Client: The target is a bacterial CsbD family protein: MIKRTLTAIALSTALVSGVVYADGVWDQIEGNWTQFKGQVQDTWGELTDDEMDQIEGKRDQLVGIIQEKYGLAKEAAEQQVDEWAEKIGS

The starting binder is a nanobody: QVQLQESGGGLVQPGGSLRLSCAASGSTSRISAMGWYRQPPGKQREWVATIYRKGYIFYADSVKGRFAISRDNAKNTVYLQMNDLKPEDTAVYYCNAVRGRRHSWGQGTQVTVSS

Folding the sequences together gives this model.
């Protein structure tokens, strides 16, 4: 059985265009936010549906809400968010 | 309320290992994250590692590859295995738990890496 996930095609296209930039990963997350919301909430379970709508796939919005919900310093929240995004972009 | 008790700290030589434990008690069923923080002498408390309810794990860059966080859900206990310890790892290590809007902290356990 062949996997039918169309999301892999979009990721392959980004990789084929050469170097995947950090900004490029967040452009893809923002542009496909509906597909990424569930993964974000799965990782950070305290985040609400309303907060997902506020984030709109923007890195700094996600960082800020994670800081608030989990009491993390900005640098700690950034490291978690960036590591999560790196796994998504690979 | 969630109460946290750390244990396993001590004095160790550089390159050595320690395993910290953090036992959670009380209203533990809705803990969404547990983690470790440390406060080096004369410095601010800094984040070390977090394990989220569904098992997602994150580490501070300074400890990646040397420290490993794990959880035993049956015992409501989180562990921090610390390998290849360095003098800069000397600190009081604190356990933290997040439950809704509440953040619980342990009293801390001293880790000293002497060289």
């Amino acid at each position: 059985m062949i996997k039918r996930t169309l999301t892999a095609i979009a990721l392959s296209t980004a990789l084929v265009s050469g170097v995947v930039y950090a900004d490029g990963v967040w452009d893809q997350i923002e542009g496909n936010w509906t597909q990424f919301k569930g993964q974000v909430q799965d990782t950070w379970g305290e985040l609400t549906d309303d907060e997902m709508d506020q984030i709109e796939g923007k890195r700094d919005q996600l960082v800020g809400i994670i800081q608030e919900k989990y009491g993390l310093a900005k640098e700690a929240a950034e490291q978690q968010v960036d590591e999560w995004a790196e796994k998504i972009g690979s | 309320q969630v109460q946290l008790q750390e244990s396993g700290g001590g004095l160790v030589q550089p390159g050595g290992s320690l395993r910290l434990s953090c036992a959670a008690s009380g209203s533990t069923s809705r803990i969404s994250a547990m983690g470790w923080y440390r406060q080096p002498p004369g410095k601010q408390r800094e984040w070390v590692a977090t394990i989220y309810r569904k098992g997602y794990i994150f580490y501070a860059d300074s400890v990646k590859g040397r420290f490993a966080i794990s959880r035993d859900n049956a015992k409501n206990t989180v562990y921090l295995q610390m390998n290849d310890l360095k003098p800069e790892d000397t600190a009081v290590y604190y356990c933290n738990a997040v439950r809704g809007r509440r953040h619980s902290w342990g009293q801390g356990t001293q880790v000293t890496v002497s060289s």

Where does it sit?

Consultant: On a patch of helices and loops where the target's aromatic Trp44 and Tyr70 lie alongside Gln80 and the acidic Asp42, Glu46 and Glu83. Numbering runs sequentially along each chain, without an antibody scheme. All structures and binding outcomes here are computer predictions, not measurements.

Client: What does M34T do in the binder's CDR1 loop?

Consultant: It is predicted to strengthen binding, so this mutant becomes the parent sequence, the one that further mutations build on and are compared with. Neither Met34 nor Thr34 keeps in touch with the target, so contacts don't explain the gain.

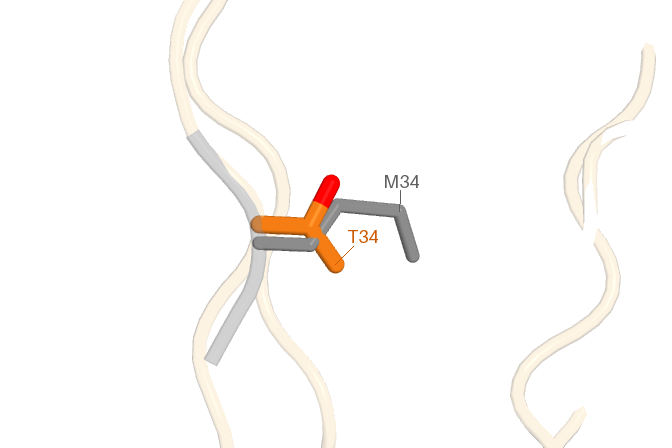
M34T, with the old side chain gray and the new one orange; target residues, otherwise blue, are too distant to be drawn. Here and below, any dashes link polar atoms that lie close in one sampled model; the text follows the consensus of the predictions, so the two can differ.

Client: And R99K, in CDR3?

Consultant: Predicted binding is essentially unchanged, and the parent sequence stays. Both positive side chains only graze the target's Glu46.

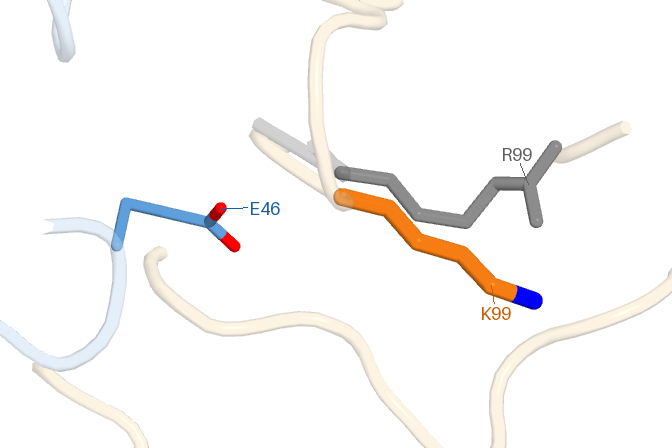
R99K beside the target's Glu46.

Client: What about Y52W and F58R in CDR2, with V98R and R99G in CDR3?

Consultant: Together they are predicted to weaken binding greatly, and no reliable pose emerges. In the parent sequence, Tyr52 hydrogen-bonds to the target's Trp44 and Gln80, Phe58 rests against its Thr43, Gln80 and Glu83, and Val98 meets its Tyr70. Disturbing that packing is a plausible cause, though no single mutation can be blamed.

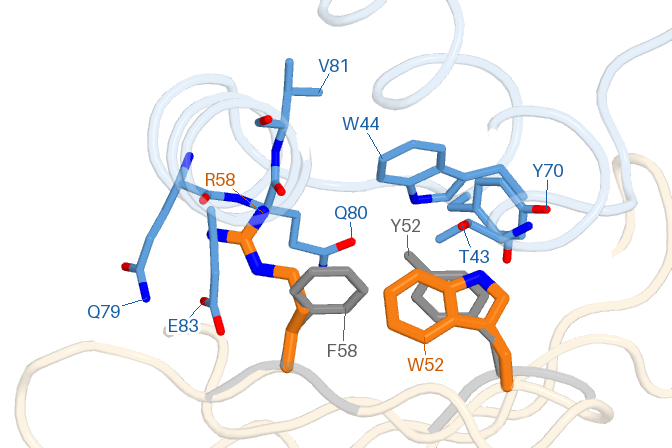
Y52W and F58R laid onto the parent's pose, near target residues including Trp44, Tyr70, Gln80 and Glu83.

Client: How do S32L, Y52H, Y56K and R99E fare?

Consultant: This mutant is also predicted to bind far more weakly, with no trustworthy placement. It replaces the binder's Ser32, which hydrogen-bonds to target Glu46, and two CDR2 tyrosines that lie against the target. What the new side chains do is unknown.

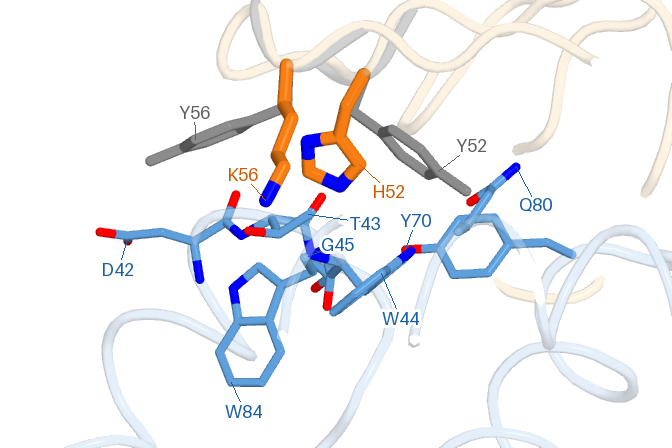
Y52H and Y56K laid onto the parent's pose, near the target's Asp42, Thr43, Trp44 and Gln80.

Client: What happens with S32K alone?

Consultant: It is predicted to weaken binding sharply. The CDR1 serine's hydrogen bond to target Glu46 gives way to a salt bridge, which looks attractive on paper. Perhaps fitting a long, flexible lysine here costs more than the charge pair returns.

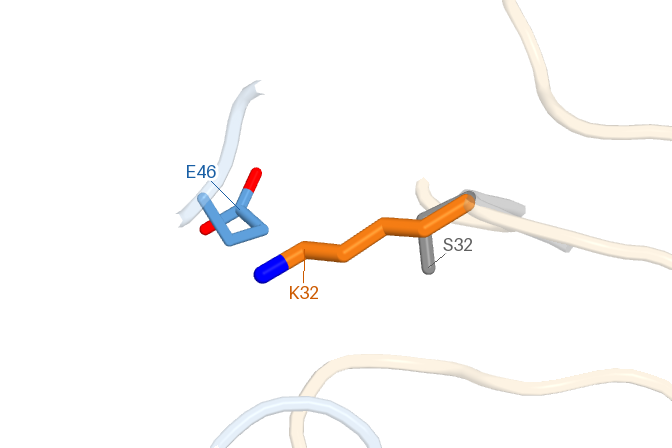
S32K beside target Glu46, with the old binder laid onto the new pose.

Client: And A33M, K54R, Y56S and G100N together?

Consultant: Expect much weaker binding. The binder's Arg54 keeps the salt bridge to target Asp42, and its Met33 reaches target Leu72. However, binder positions 32 and 100 lose their hydrogen bonds to Glu46, and framework residues Tyr37 and Trp47 leave Leu72. The four effects can't be separated.

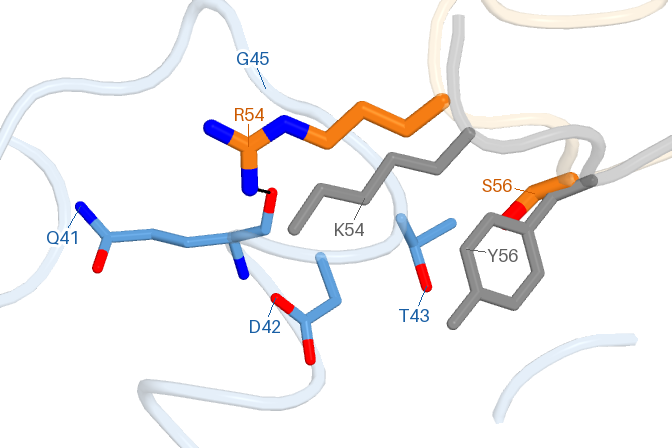
K54R and Y56S with the target's Gln41, Asp42, Thr43 and Gly45.

Client: What about S32G?

Consultant: Binding is predicted to strengthen, and Gly32 joins Thr34 in the parent sequence. Glycine gives up the hydrogen bond to target Glu46 and hardly brushes it. Set beside the lysine result, this suggests that small size or backbone freedom matters more here than a polar contact.

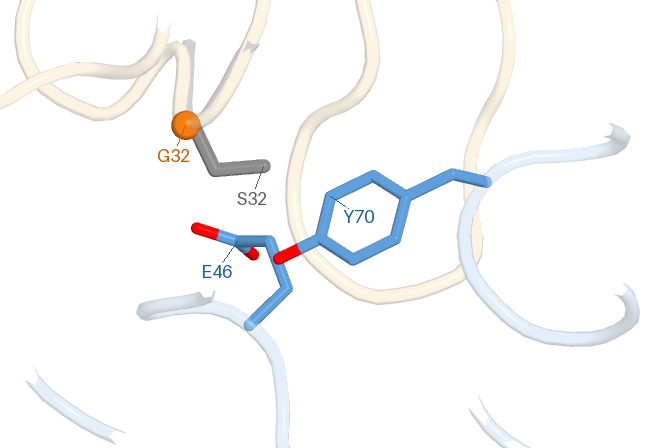
S32G with the target's Glu46 and Tyr70.

Client: Suppose G32S and T34M come with G100L and H103Q?

Consultant: That is predicted to weaken binding substantially. Both adopted mutations are undone, and the binder's Leu100 lacks the backbone hydrogen bond that glycine makes to target Glu46. At binder position 103, glutamine bonds to the backbone of target Gly71, replacing histidine's contacts with target Lys69 and Tyr70.

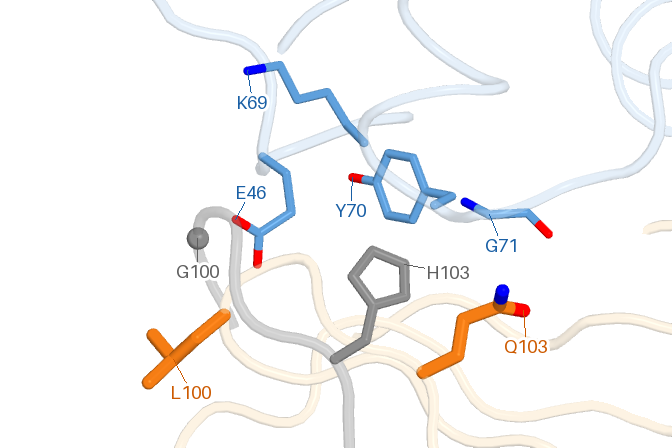
H103Q and G100L with the target's Glu46, Lys69, Tyr70 and Gly71.

Client: How about A33V, F58Y, Y59D and R99S?

Consultant: The prediction is a large weakening. The binder's Val33 still meets target Tyr70, and its Asp59 keeps a backbone hydrogen bond to target Gln79. Its Tyr58 loses target Thr43 and its Trp47 loses target Leu72, but these modest shifts don't clearly explain so large a drop.

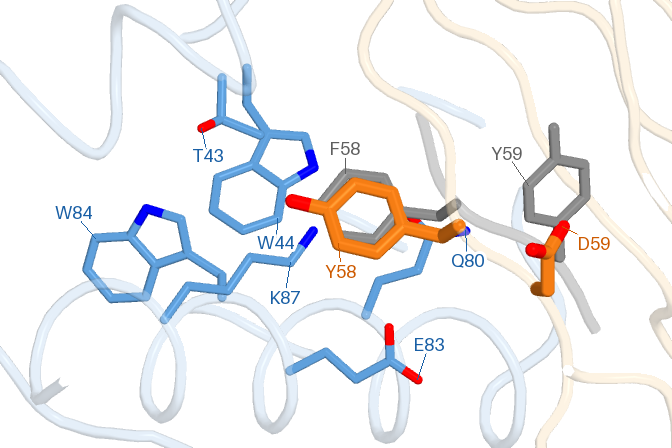
F58Y and Y59D near the target's Thr43, Trp44, Gln80 and Glu83.

Client: And T50A, Y52I, K54R and F58Y, all in CDR2?

Consultant: They are predicted to weaken binding severely, leaving the pose uncertain. Isoleucine can supply neither the ring nor the hydroxyl of the binder's Tyr52. All three mutants replacing that tyrosine lack a dependable pose, which suggests it is an anchor, although each carries other mutations.

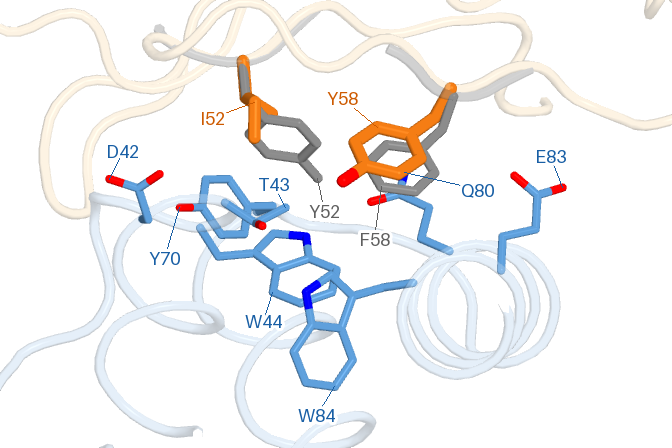
F58Y and Y52I laid onto the parent's pose, near the target's Trp44, Tyr70, Gln80 and Glu83.

Client: What do A33M, G100D, R101N and H103T do?

Consultant: They weaken predicted binding. The binder's Asn101 gains a hydrogen bond to target Lys69, but its Thr103 loses the bond to that residue's backbone and most contact with target Tyr70. Binder Asp100 also brings a negative charge near target Glu46, where repulsion is likely.

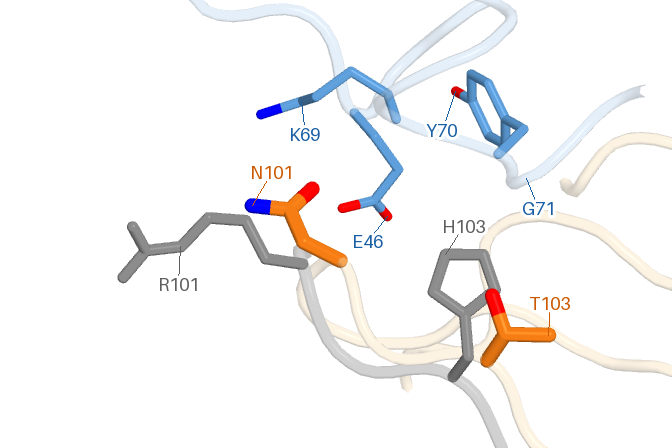
H103T and R101N with the target's Glu46, Lys69, Tyr70 and Gly71.

Client: What about G100N by itself?

Consultant: It is predicted to weaken binding greatly. The backbone hydrogen bond to target Glu46 survives, so the contacts offer no explanation. Glycine may allow a backbone shape that this version of CDR3 needs.

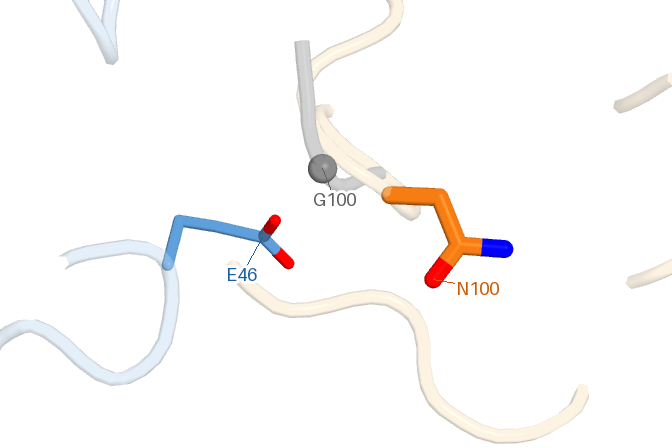
G100N beside the target's Glu46.

Client: And R99K on the current parent sequence?

Consultant: Again, predicted binding holds about level, and the mutation is not kept. Lysine, like arginine, only skims target Glu46.

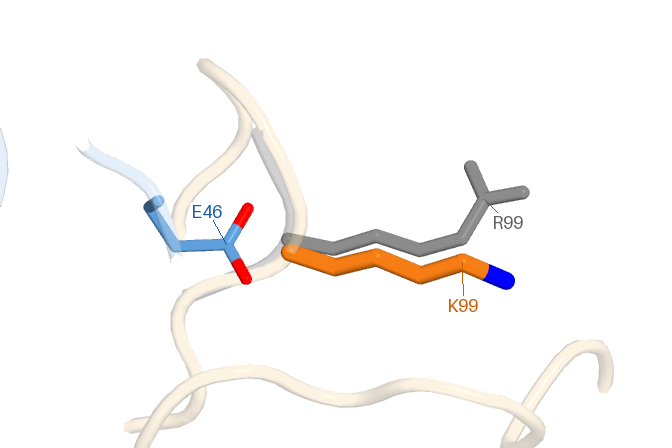
R99K with target Glu46.

Client: How does G100D fare alone?

Consultant: Binding is predicted to weaken steeply. The binder's Arg101 gains contact with target Lys69, but the backbone hydrogen bond to target Glu46 disappears and aspartate sits close to that glutamate. In this arrangement, the like charges probably add to the cost of losing glycine.

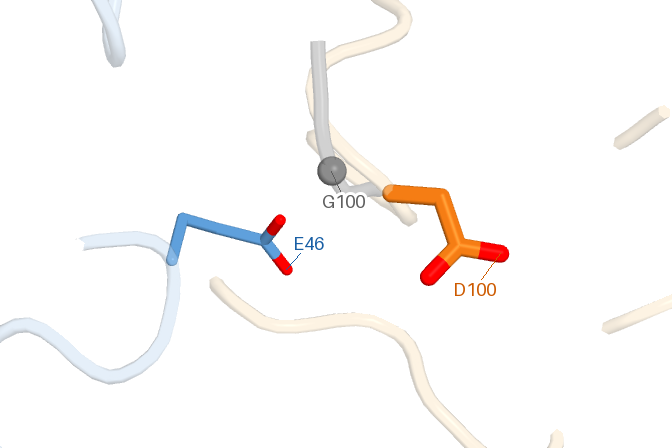
G100D beside the target's Glu46.

Client: What if G100D comes with R30G, Y56A and R99K?

Consultant: Predicted binding is about the same as for the parent sequence, which stays. The binder's Asp100 now has no lasting contact with target Glu46, while its Arg53 and Lys54 reach target Gly45 and its Phe58 meets target Trp44. This rearrangement may relieve the repulsion, so the penalty at position 100 seems to depend on the surrounding sequence.

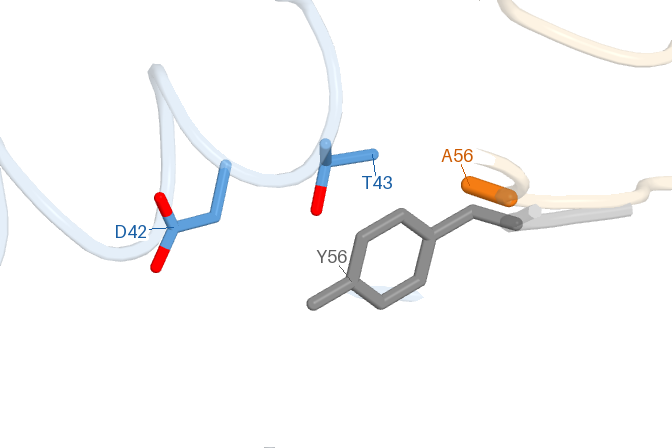
Y56A with the target's Asp42 and Thr43.

Client: What does K54S do in CDR2?

Consultant: It is predicted to weaken binding. Serine hydrogen-bonds to the backbone of target Thr43, but the salt bridge to target Asp42 goes, as do the binder Tyr56's contacts with that aspartate. A positive side chain appears to suit this acidic spot.

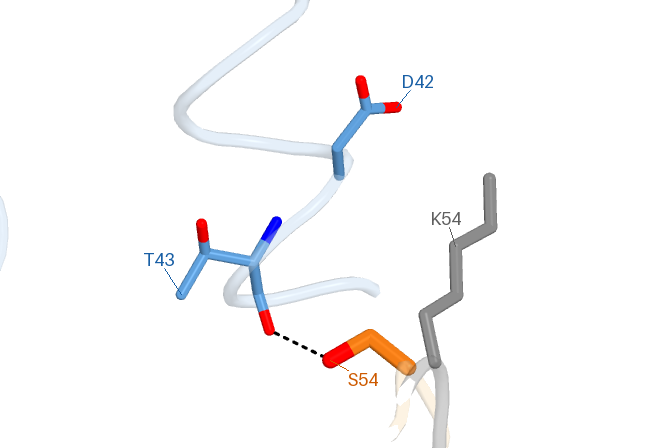
K54S with the target's Asp42 and Thr43.

Client: And Y56P nearby?

Consultant: It makes little predicted difference and is not adopted. Proline keeps contact with target Thr43 but not Asp42. Elsewhere, binder Lys54 gains a hydrogen bond to the backbone of target Gln41, and binder Gly100 loses its bond to target Glu46. The tyrosine ring looks dispensable.

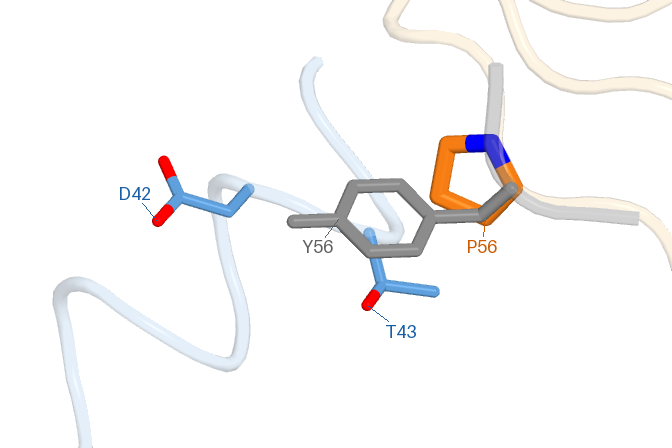
Y56P with the target's Asp42 and Thr43.

Client: What about Y56S, R99K, G100N and R102P?

Consultant: This combination is predicted to strengthen binding and becomes the parent sequence. The binder's Ser56 rests on target Thr43, while its Lys99, Asn100 and Pro102 make no persistent contact. The new contacts come from unchanged binder residues: Lys54 with target Gly45, Phe58 with target Trp44, and Arg101 with the backbone of target Glu68. Framework packing against target Leu72 is lost, along with binder His103's bond to target Lys69.

Proline restricts a backbone and might reshape CDR3 so that Asn100, costly alone, is tolerated. No mutant isolates it, so the credit belongs to the set.

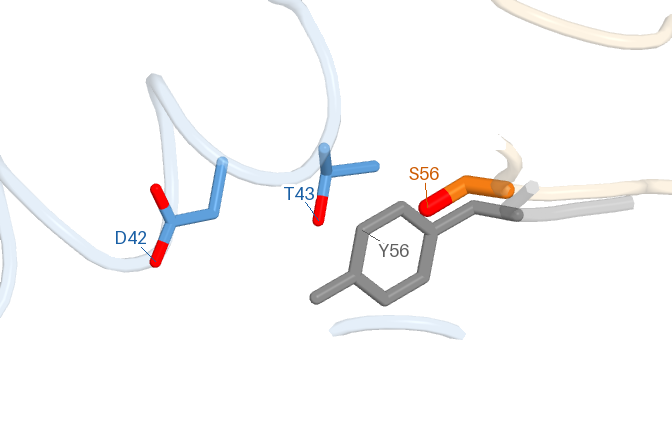
Y56S with the target's Asp42 and Thr43.

Client: And F58W?

Consultant: Modelled binding barely moves, so Phe58 stays. Tryptophan covers the same target residues, Thr43, Trp44, Gln80 and Glu83, and adds a hydrogen bond to Glu83. That may be offset by the binder's Asp61 nearing the same acid and its Ser56 leaving Thr43.

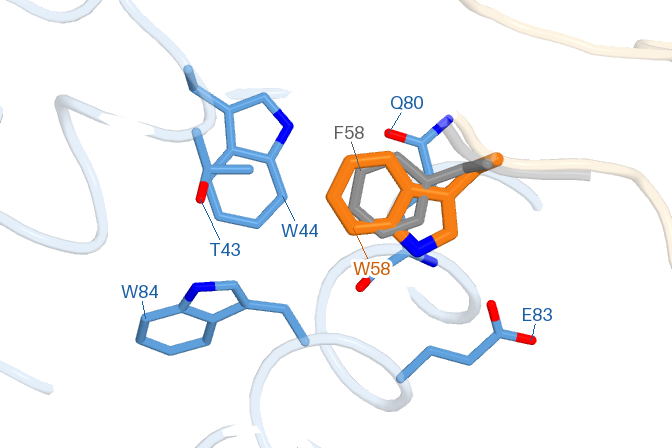
F58W with the target's Thr43, Trp44, Gln80, Glu83 and Trp84.

Client: Which design comes out best overall?

Consultant: The one carrying S32G, M34T, Y56S, R99K, G100N and R102P. It is predicted to bind far more strongly than the starting nanobody, with a confidently modelled interface. Its sequence is: QVQLQESGGGLVQPGGSLRLSCAASGSTSRIGATGWYRQPPGKQREWVATIYRKGSIFYADSVKGRFAISRDNAKNTVYLQMNDLKPEDTAVYYCNAVKNRPHSWGQGTQVTVSS

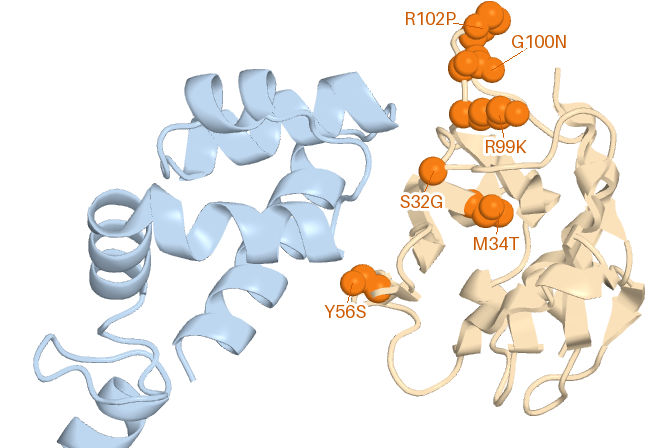
The final complex, with the target pale blue, the binder pale orange and side chains that differ from the start as orange spheres.

Client: So what does this target want from a binder?

Consultant: The predictions favor an aromatic core in CDR2. The binder's Tyr52 lies against target Trp44, Tyr70 and Gln80 and hydrogen-bonds to two of them, while phenylalanine or tryptophan at binder position 58 covers the neighboring surface. The binder's Ala33, Val98 and His103 gather around target Tyr70, and framework Trp47 meets target Ala76, Gln79 and Gln80.

Around that core, positive binder side chains pair with target acids: Lys54 with Asp42, Arg53 with Glu46, and Lys64 with Glu83. Only the first pair is probed by a single mutation. In the binder's CDR1, the predictions prefer glycine at 32 and threonine at 34, and position 56 in CDR2 can be small.

They argue against lysine at binder position 32, removing the charge at 54, placing an acid close to target Glu46 and, on the evidence of combined mutations only, replacing Tyr52. They also disfavor changing the binder's Gly100 to asparagine or aspartate alone. Those are tolerated only in certain combinations where position 100 no longer engages Glu46.